The surface this nanobody covered on PhnA, a protein from Zooshikella, was mostly helical, with adjoining loops and a mix of aromatic, small and acidic side chains. All structures and outcomes here came from computational prediction rather than measurement, and real binding may differ.

Target sequence: MAKGFQRDVLRKQQLENFTRELVRRYSAQCELCGARKTKLTVFEVPPVSTEINIEHCILLCETCLQQISHPKLRNIDHWRCLATAVWSEHLAAQVMAVMLTRYFAKEYDWAANLEDTLYLSPEADQWLSEIESFV

Starting nanobody: EVQLVESGGGLVQTGGSLRLSCTASGSNVRFIFMGWYRQVPGTQYELVAGINIKGKTAYEDSVKGRFTISRDNAKNTLYLQMNSLKPEDTGMYYCAGRSSRTRGLSWGQGTQVTVSS

A model of the two together, with the target as the first chain:
């Protein structure tokens, strides 16, 4: 009991420290839609491991978080931002954007067309394959 | 450093045509992807047309059959032929490219396209 509580507190503290560093690295904006001057929360890009890793974390605004978590709240026009995000300089953000693009490509032609232009690094391909294996 | 410079925008009547050009200046830069993005008032950027290093293209559904993207790798130039223009095509058009030397997309300054009724 006490050890589990301490690990939860430590994880939250480490994520908070990641927030400041990610803000410094990536210009204090949502790393998918580019929203600024809004609450930004650390999001762990799948697959989520037992150990936290800042290289797998991105900053997201509440809108992106809500739409990822609650399919009925989705506004597909919001996700047109993926056409920029799939080229992010931040590998974790790129991977998340590509994963979402592939998800929407099943139903939306614009996402399928975007997917056809992708030319990914070996590292991004490997990460995306790990997500697919985990499912 | 890579600089992208757009040209070819302007005012045109519905049904008219424009040809946008985008030239990359700087060292011998190879782009794995180039695209034309537009920003309309109150919206984020949307991809109008893109082309990757292998020549695969993508088009926004509303422009398919009317717009044609092409690139001249020898001149480091990207083109967008815009035919049968509609008022809905009005916006600021930006050239963008992803190269091995840059982090993320490099963006041009934009060129205004205005389609009147």
């Amino acid at each position: 009991m006490a050890k589990g509580f301490q690990r939860d507190v430590l994880r939250k503290q480490q994520l908070e420290n990641f927030t400041r560093e990610l803000v410094r690295r990536y210009s204090a904006q949502c790393e998918l839609c580019g929203a600024r001057k809004t609450k930004l929360t650390v999001f762990e890009v799948p697959p989520v491991s037992t150990e936290i890793n800042i290289e797998h974390c991105i900053l997201l605004c509440e809108t992106c978080l809500q739409q990822i978590s609650h399919p009925k709240l989705r506004n597909i026009d919001h996700w047109r931002c993926l056409a920029t995000a799939v080229w992010s300089e931040h590998l974790a953000a790129q991977v998340m954007a590509v994963m979402l693009t592939r998800y929407f490509a099943k139903e939306y032609d614009w996402a399928a067309n975007l997917e056809d232009t992708l030319y990914l690094s070996p590292e991004a391909d490997q990460w995306l394959s790990e997500i697919e294996s985990f499912v | 450093e890579v600089q992208l410079v757009e040209s070819g925008g302007g005012l045109v009547q519905t049904g008219g045509s424009l040809r946008l050009s985008c030239t990359a200046s700087g060292s011998n830069v190879r782009f794995i992807f180039m695209g034309w993005y537009r920003q309309v008032p109150g919206t984020q950027y949307e991809l109008v047309a893109g082309i990757n290093i292998k020549g695969k293209t993508a088009y926004e559904d509303s422009v398919k059959g009317r717009f044609t993207i092409s690139r001249d790798n020898a001149k480091n130039t990207l083109y967008l032929q815009m035919n049968s223009l509609k008022p809905e095509d009005t916006g600021m058009y930006y050239c963008a490219g992803r190269s091995s030397r840059t982090r993320g997309l490099s963006w041009g300054q934009g060129t205004q396209v205005t389609v009147s009724s």

Numbering runs sequentially along each chain, without an antibody scheme. Initially, the binder's Phe33, Arg98 and Leu105 gathered around target Trp87. Its second binding loop, CDR2, lay against target Asn113, Thr117 and Tyr119, while framework residue Tyr37 hydrogen-bonded to the backbone of target Ala83.

## Variant 1: Asn52Ser

Asn52Ser, in CDR2, ranked worse than the starting design. Serine still rested against target Thr117, but contacts shifted elsewhere. Binder Ile32 and Leu47 gained packing, while binder Tyr59 lost its backbone hydrogen bond to target Asn113 and binder Leu105 left target Thr84. The losses may have outweighed the gains.

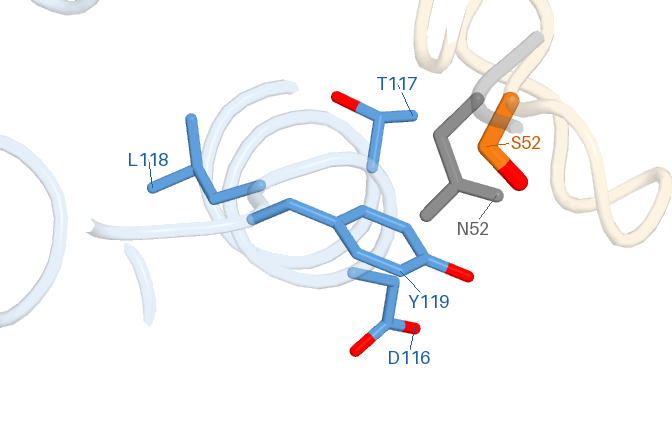
Asn52Ser near target Asp116, Thr117 and Tyr119, with the old side chain gray, the new one orange and target residues blue. Each close-up shows one of several predicted models, with close polar atoms joined by dashes; only those that persist from model to model count as bonds in the text.

## Variant 2: Ile32Met

The CDR1 mutation Ile32Met sharply reduced predicted binding. Isoleucine had only grazed target Trp87 and Tyr119, yet with methionine the binder could not be placed reliably. Such light contacts do not explain so large an effect.

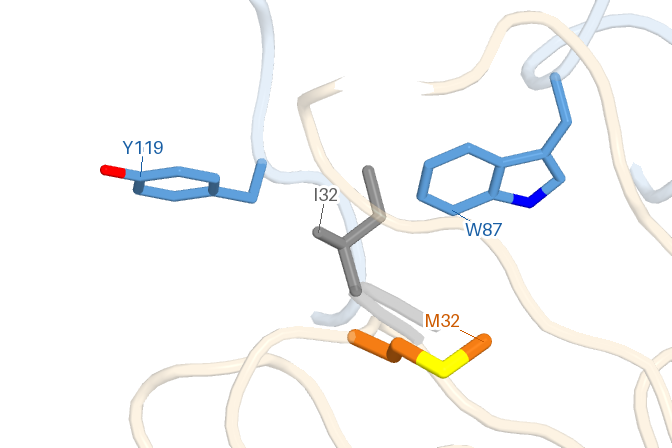
Ile32Met beside target Trp87 and Tyr119.

## Variant 3: Positions 33, 52, 56 and 103

Together, Phe33Val, Asn52Asp, Lys56Arg and Arg103Tyr underperformed badly in silico, leaving the binding geometry uncertain. They removed an aromatic ring from target Trp87 and Thr117 and a positive charge from beside target Glu89. Either could have mattered, but no mutation was isolated.

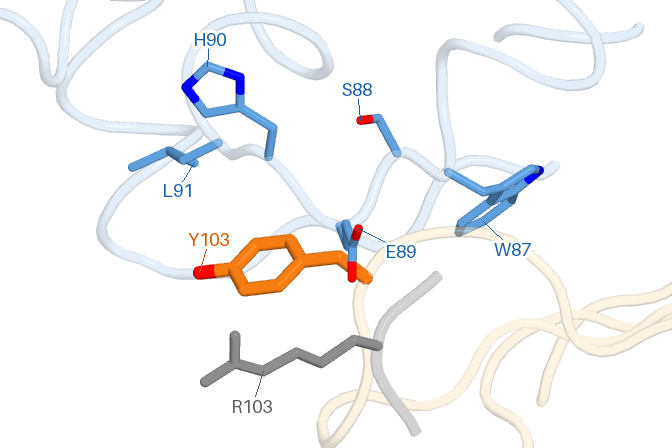
Arg103Tyr overlaid on the parent's pose, near target Trp87, Glu89 and Leu91.

## Variant 4: Positions 32, 50, 58 and 103

The calculation strongly disfavored Ile32Val, Gly50Asp, Ala58Leu and Arg103Lys as a set, and gave no dependable complex. Binder Gly50 and Ala58 had sat by target Thr117 and Asn113, respectively, so crowding by larger side chains is one possible cause.

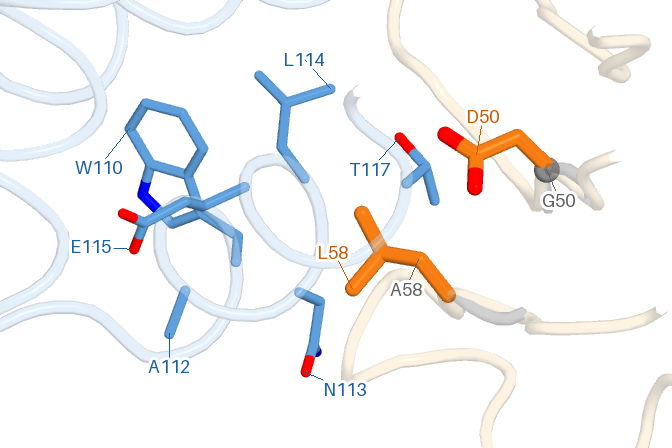
Ala58Leu and Gly50Asp overlaid on the parent's pose, near target Trp110, Asn113 and Thr117.

## Variant 5: Positions 33, 54, 98 and 103

With Phe33Leu, Lys54Tyr, Arg98Tyr and Arg103Met, the nanobody was expected to be a much weaker binder. The original residues had touched target Trp87, Thr117, Tyr119 and Glu89, so much of the interface changed at once. No trustworthy arrangement emerged to show what had been lost.

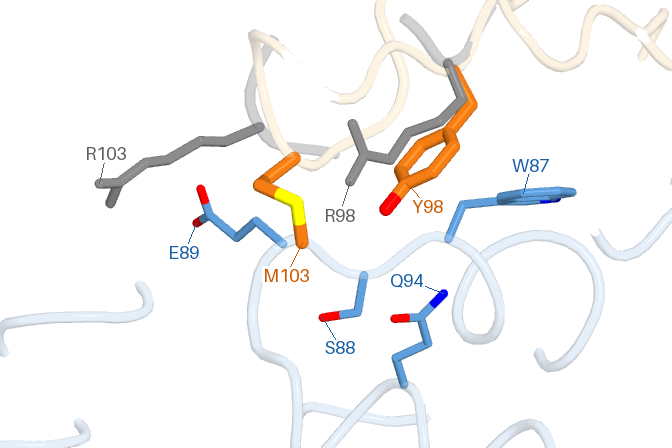
Arg103Met and Arg98Tyr superimposed on the parent's pose, by target Trp87, Glu89 and Gln94.

## Variant 6: Lys56Asp

Lys56Asp, in CDR2, ranked far worse, and its placement was unresolved. Lysine had only skimmed target Asp116 and Thr117. Charges act beyond direct contact, however, so the new aspartate may have been repelled by Asp116.

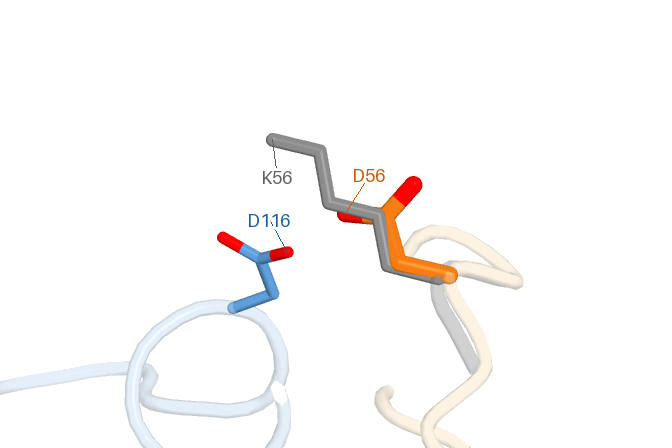
Lys56Asp overlaid on the parent's pose, beside target Asp116.

## Variant 7: Arg30Ile

Arg30Ile, in CDR1, improved predicted binding, and this variant became the parent sequence. Neither side chain made a lasting contact with the target, and the backbone hydrogen bond from binder Tyr59 to target Asn113 disappeared. The contacts leave the gain unexplained.

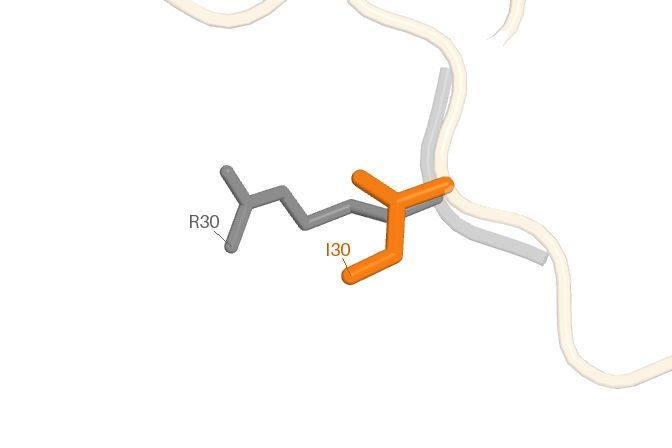
Arg30Ile, with no target residue close enough to draw.

## Variant 8: Positions 33, 58, 98 and 104

Adding Phe33His, Ala58Tyr, Arg98Tyr and Gly104Pro greatly reduced predicted binding, with no reliable fit. Binder Phe33 and Arg98 had pressed against target Trp87, and binder Ala58 against target Asn113. Altered packing could be responsible, as could proline restricting the CDR3 backbone.

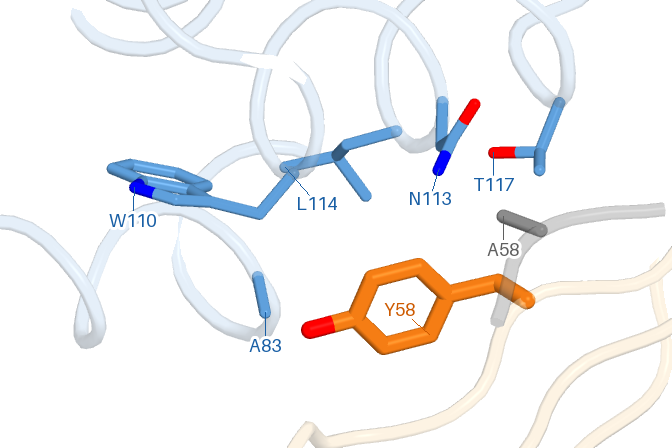
Ala58Tyr among target Trp110, Asn113 and Leu114.

## Variant 9: Positions 52, 54, 98 and 103

Asn52Leu, Lys54Phe, Arg98Ile and Arg103Tyr ranked far below the parent sequence, and the complex was poorly defined. All made the binding face more hydrophobic. Leucine could not reproduce binder Asn52's side-chain hydrogen bond to the backbone of target Thr117, though that was only one possible cost.

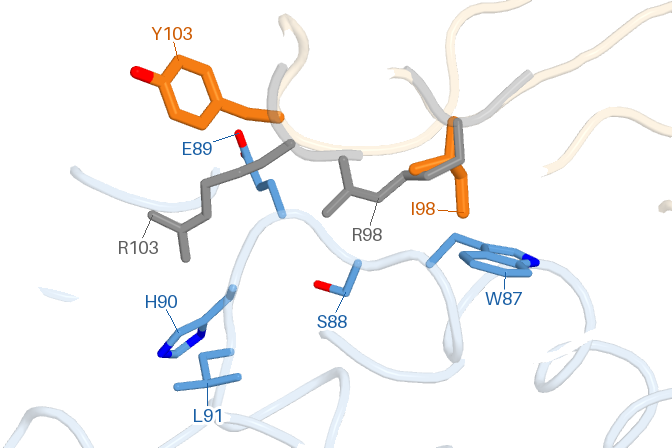
Arg103Tyr and Arg98Ile superimposed on the parent's pose, near target Trp87, Glu89 and Leu91.

## Variant 10: Asn28Thr

Predicted binding was essentially unchanged by Asn28Thr, which was not kept. Neither residue at this CDR1 position consistently reached the target, in keeping with a neutral exchange.

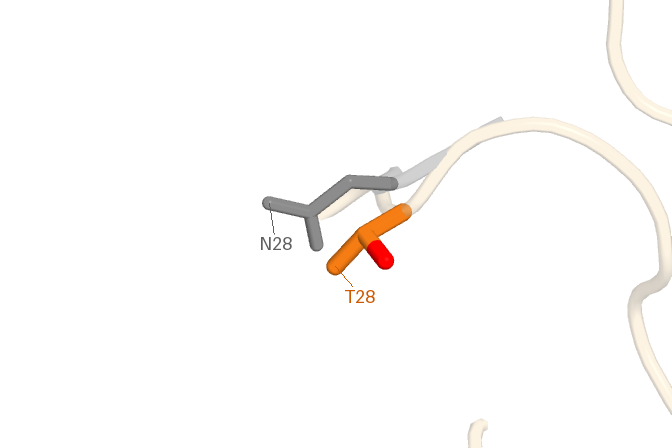
Asn28Thr, with no target residue near enough to show.

## Variant 11: Positions 31, 32, 33 and 98

The combination of Phe31Ile, Ile32Leu, Phe33Tyr and Arg98Gln outperformed the parent sequence in silico and was carried forward. Binder position 31 still had no steady contact, and Leu32 kept target Tyr119 while releasing target Trp87. Binder Tyr33 and Gln98 preserved their predecessors' packing against that tryptophan.

Elsewhere, binder Asn52 gained a hydrogen bond to the backbone of target Asp116 and contact with target Tyr119, while binder Leu105 left target Thr84. A better-seated CDR2 may explain the gain, which belongs to the mutations as a group.

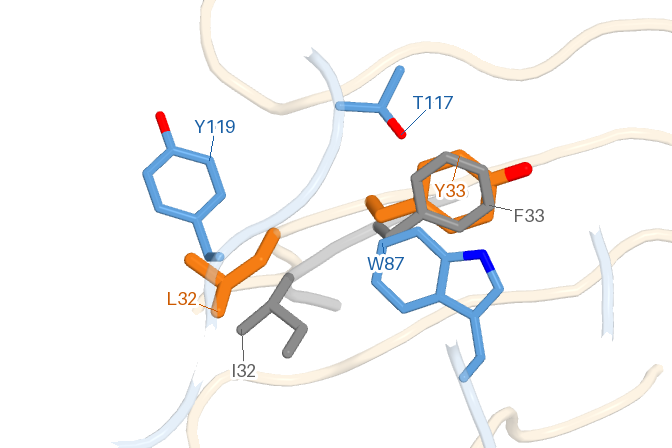
Phe33Tyr and Ile32Leu beside target Trp87, Thr117 and Tyr119.

## Variant 12: Positions 33, 54, 103 and 105

Tyr33Gln, Lys54Val, Arg103Ser and Leu105Val were heavily disfavored by the calculation, which could not settle on a complex. In the parent sequence, binder Arg103 had lain along target Glu89 and Leu91 and hydrogen-bonded to target Gln94, while binder Tyr33 and Leu105 met target Trp87. The smaller replacements may have fallen short of these partners.

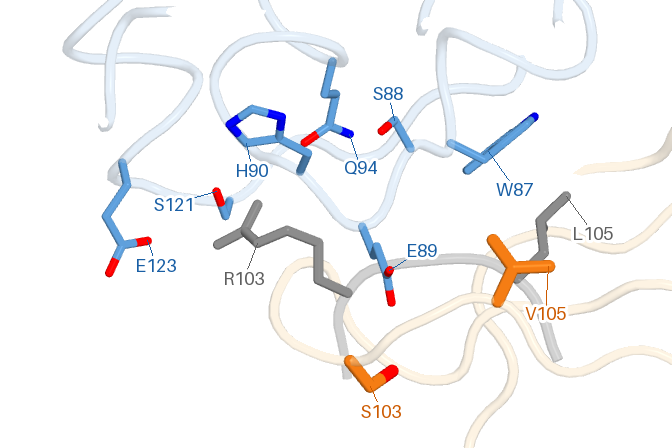
Arg103Ser and Leu105Val overlaid on the parent's pose, near target Trp87, Glu89 and Gln94.

## Variant 13: Tyr33Ile

Tyr33Ile alone was expected to give a far weaker binder, and no convincing placement was found. Both phenylalanine and tyrosine here had lain against target Trp87 and Thr117. A broad, flat ring probably fills that space better than a branched side chain, even a hydrophobic one.

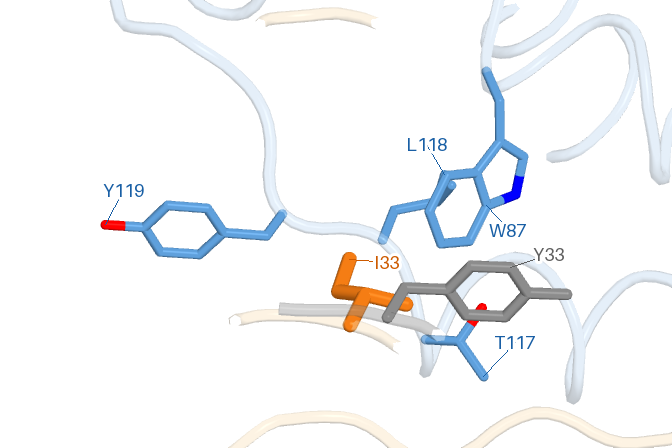
Tyr33Ile near target Trp87, Thr117 and Tyr119.

## Variant 14: Asn52Asp

Asn52Asp underperformed in silico. Aspartate stayed against target Thr117 and Tyr119 and formed a hydrogen bond to the latter, but the bond to the backbone of target Asp116 vanished, and binder Ile53 slipped off Tyr119. Asparagine can donate a hydrogen bond to a backbone carbonyl, whereas charged aspartate cannot. New CDR3 contacts with target Glu89 and Gln94 apparently did not compensate.

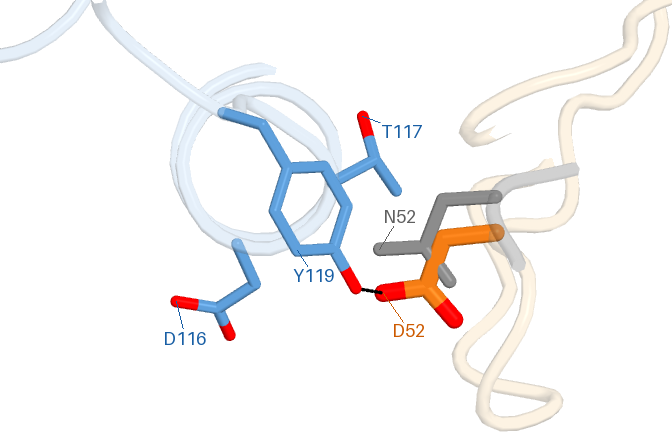
Asn52Asp beside target Asp116, Thr117 and Tyr119.

## Variant 15: Gly104Lys

Predicted binding fell steeply with Gly104Lys, in CDR3. Glycine had brushed target Trp87, Ser88 and Glu89. Lysine settled against Glu89, while binder Arg103 lost that contact and leaned onto target Gln94. Despite its complementary charge, lysine may have displaced its neighbor or strained a turn suited to glycine.

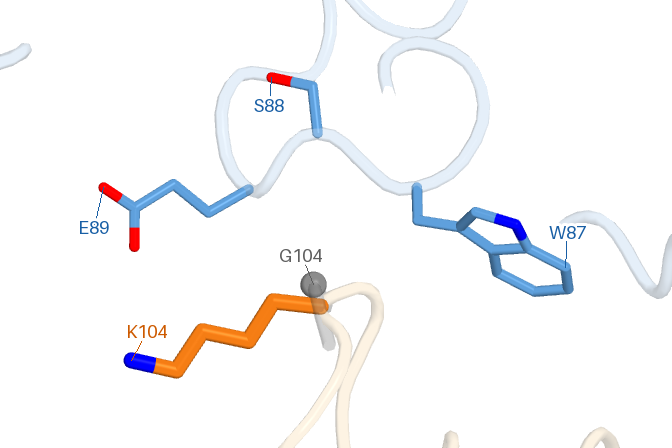
Gly104Lys next to target Trp87, Ser88 and Glu89.

## Variant 16: Ala58Val

Ala58Val, in CDR2, ranked better and joined the parent sequence. Alanine had touched only target Asn113, whereas valine also reached target Trp110 and Leu114. Its extra methyl groups plausibly filled a small hydrophobic hollow along the helix.

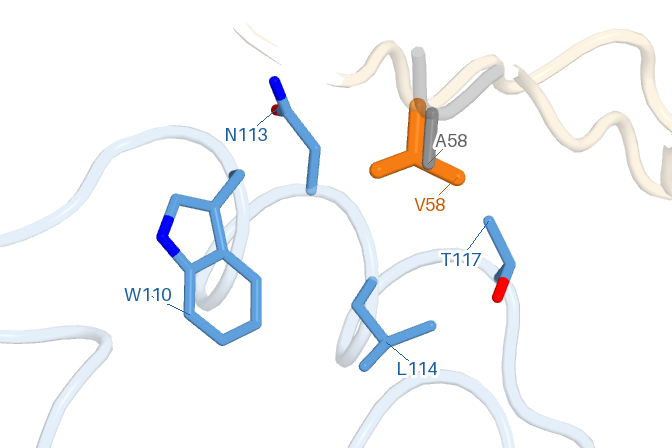
Ala58Val among target Trp110, Asn113 and Leu114.

## Variant 17: Ile53Leu

Ile53Leu, also in CDR2, ranked about level with the parent sequence and was not adopted. Isoleucine had rested against target Tyr119, which leucine scarcely reached, suggesting that this particular contact contributed little.

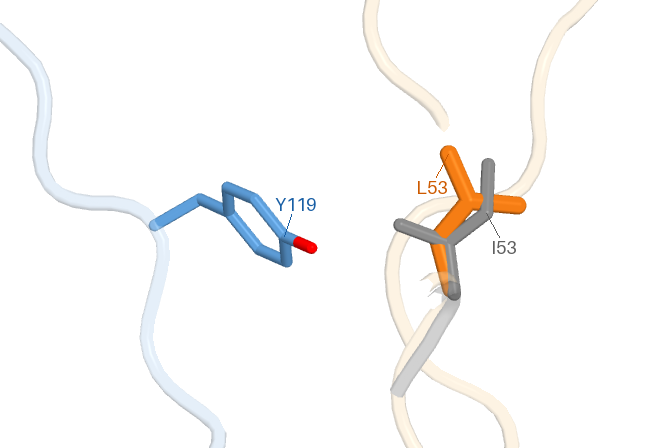
Ile53Leu beside target Tyr119.

## The resulting design

The best design was variant 16, which carried Arg30Ile, Phe31Ile, Ile32Leu, Phe33Tyr, Ala58Val and Arg98Gln. It ranked far better than the start and had a confidently predicted interface.

Final nanobody: EVQLVESGGGLVQTGGSLRLSCTASGSNVIILYMGWYRQVPGTQYELVAGINIKGKTVYEDSVKGRFTISRDNAKNTLYLQMNSLKPEDTGMYYCAGQSSRTRGLSWGQGTQVTVSS

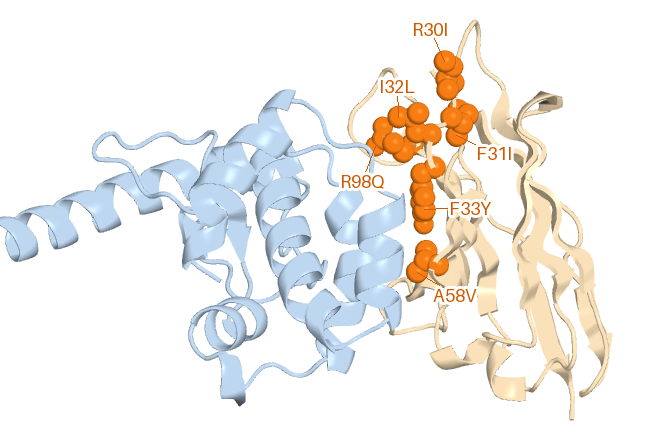
The final complex, with the target pale blue, the binder pale orange and side chains that differ from the start as orange spheres.

## What this target wants

The predictions favored a binder that surrounded target Trp87, here with Tyr33, Gln98 and Leu105. Position 33 appeared to need a phenylalanine or tyrosine ring, while arginine and glutamine both made the contact from position 98. Nearby, binder Gly104 formed a backbone hydrogen bond with Trp87, and the long Arg103 stretched past target Glu89 to Gln94, although that arginine was never changed alone.

Around target Thr117 and Tyr119, the calculation preferred asparagine to serine or aspartate at binder position 52, with Leu32, Ile53 and Lys54 adding packing. At binder position 58, facing target Trp110 and Leu114, it favored valine over alanine; larger residues appeared only in poorly ranked combinations. The framework contributed too, with Tyr37 and Leu47 against target Ala83 and Glu60 in a salt bridge with target Arg80.

The predictions argued against isoleucine at binder position 33, methionine at 32, lysine at 104, and negative charge at 52 or 56, near target Asp116. Overall, they favored keeping the aromatic packing and backbone hydrogen bonds while adding modest hydrophobic bulk where the target had room.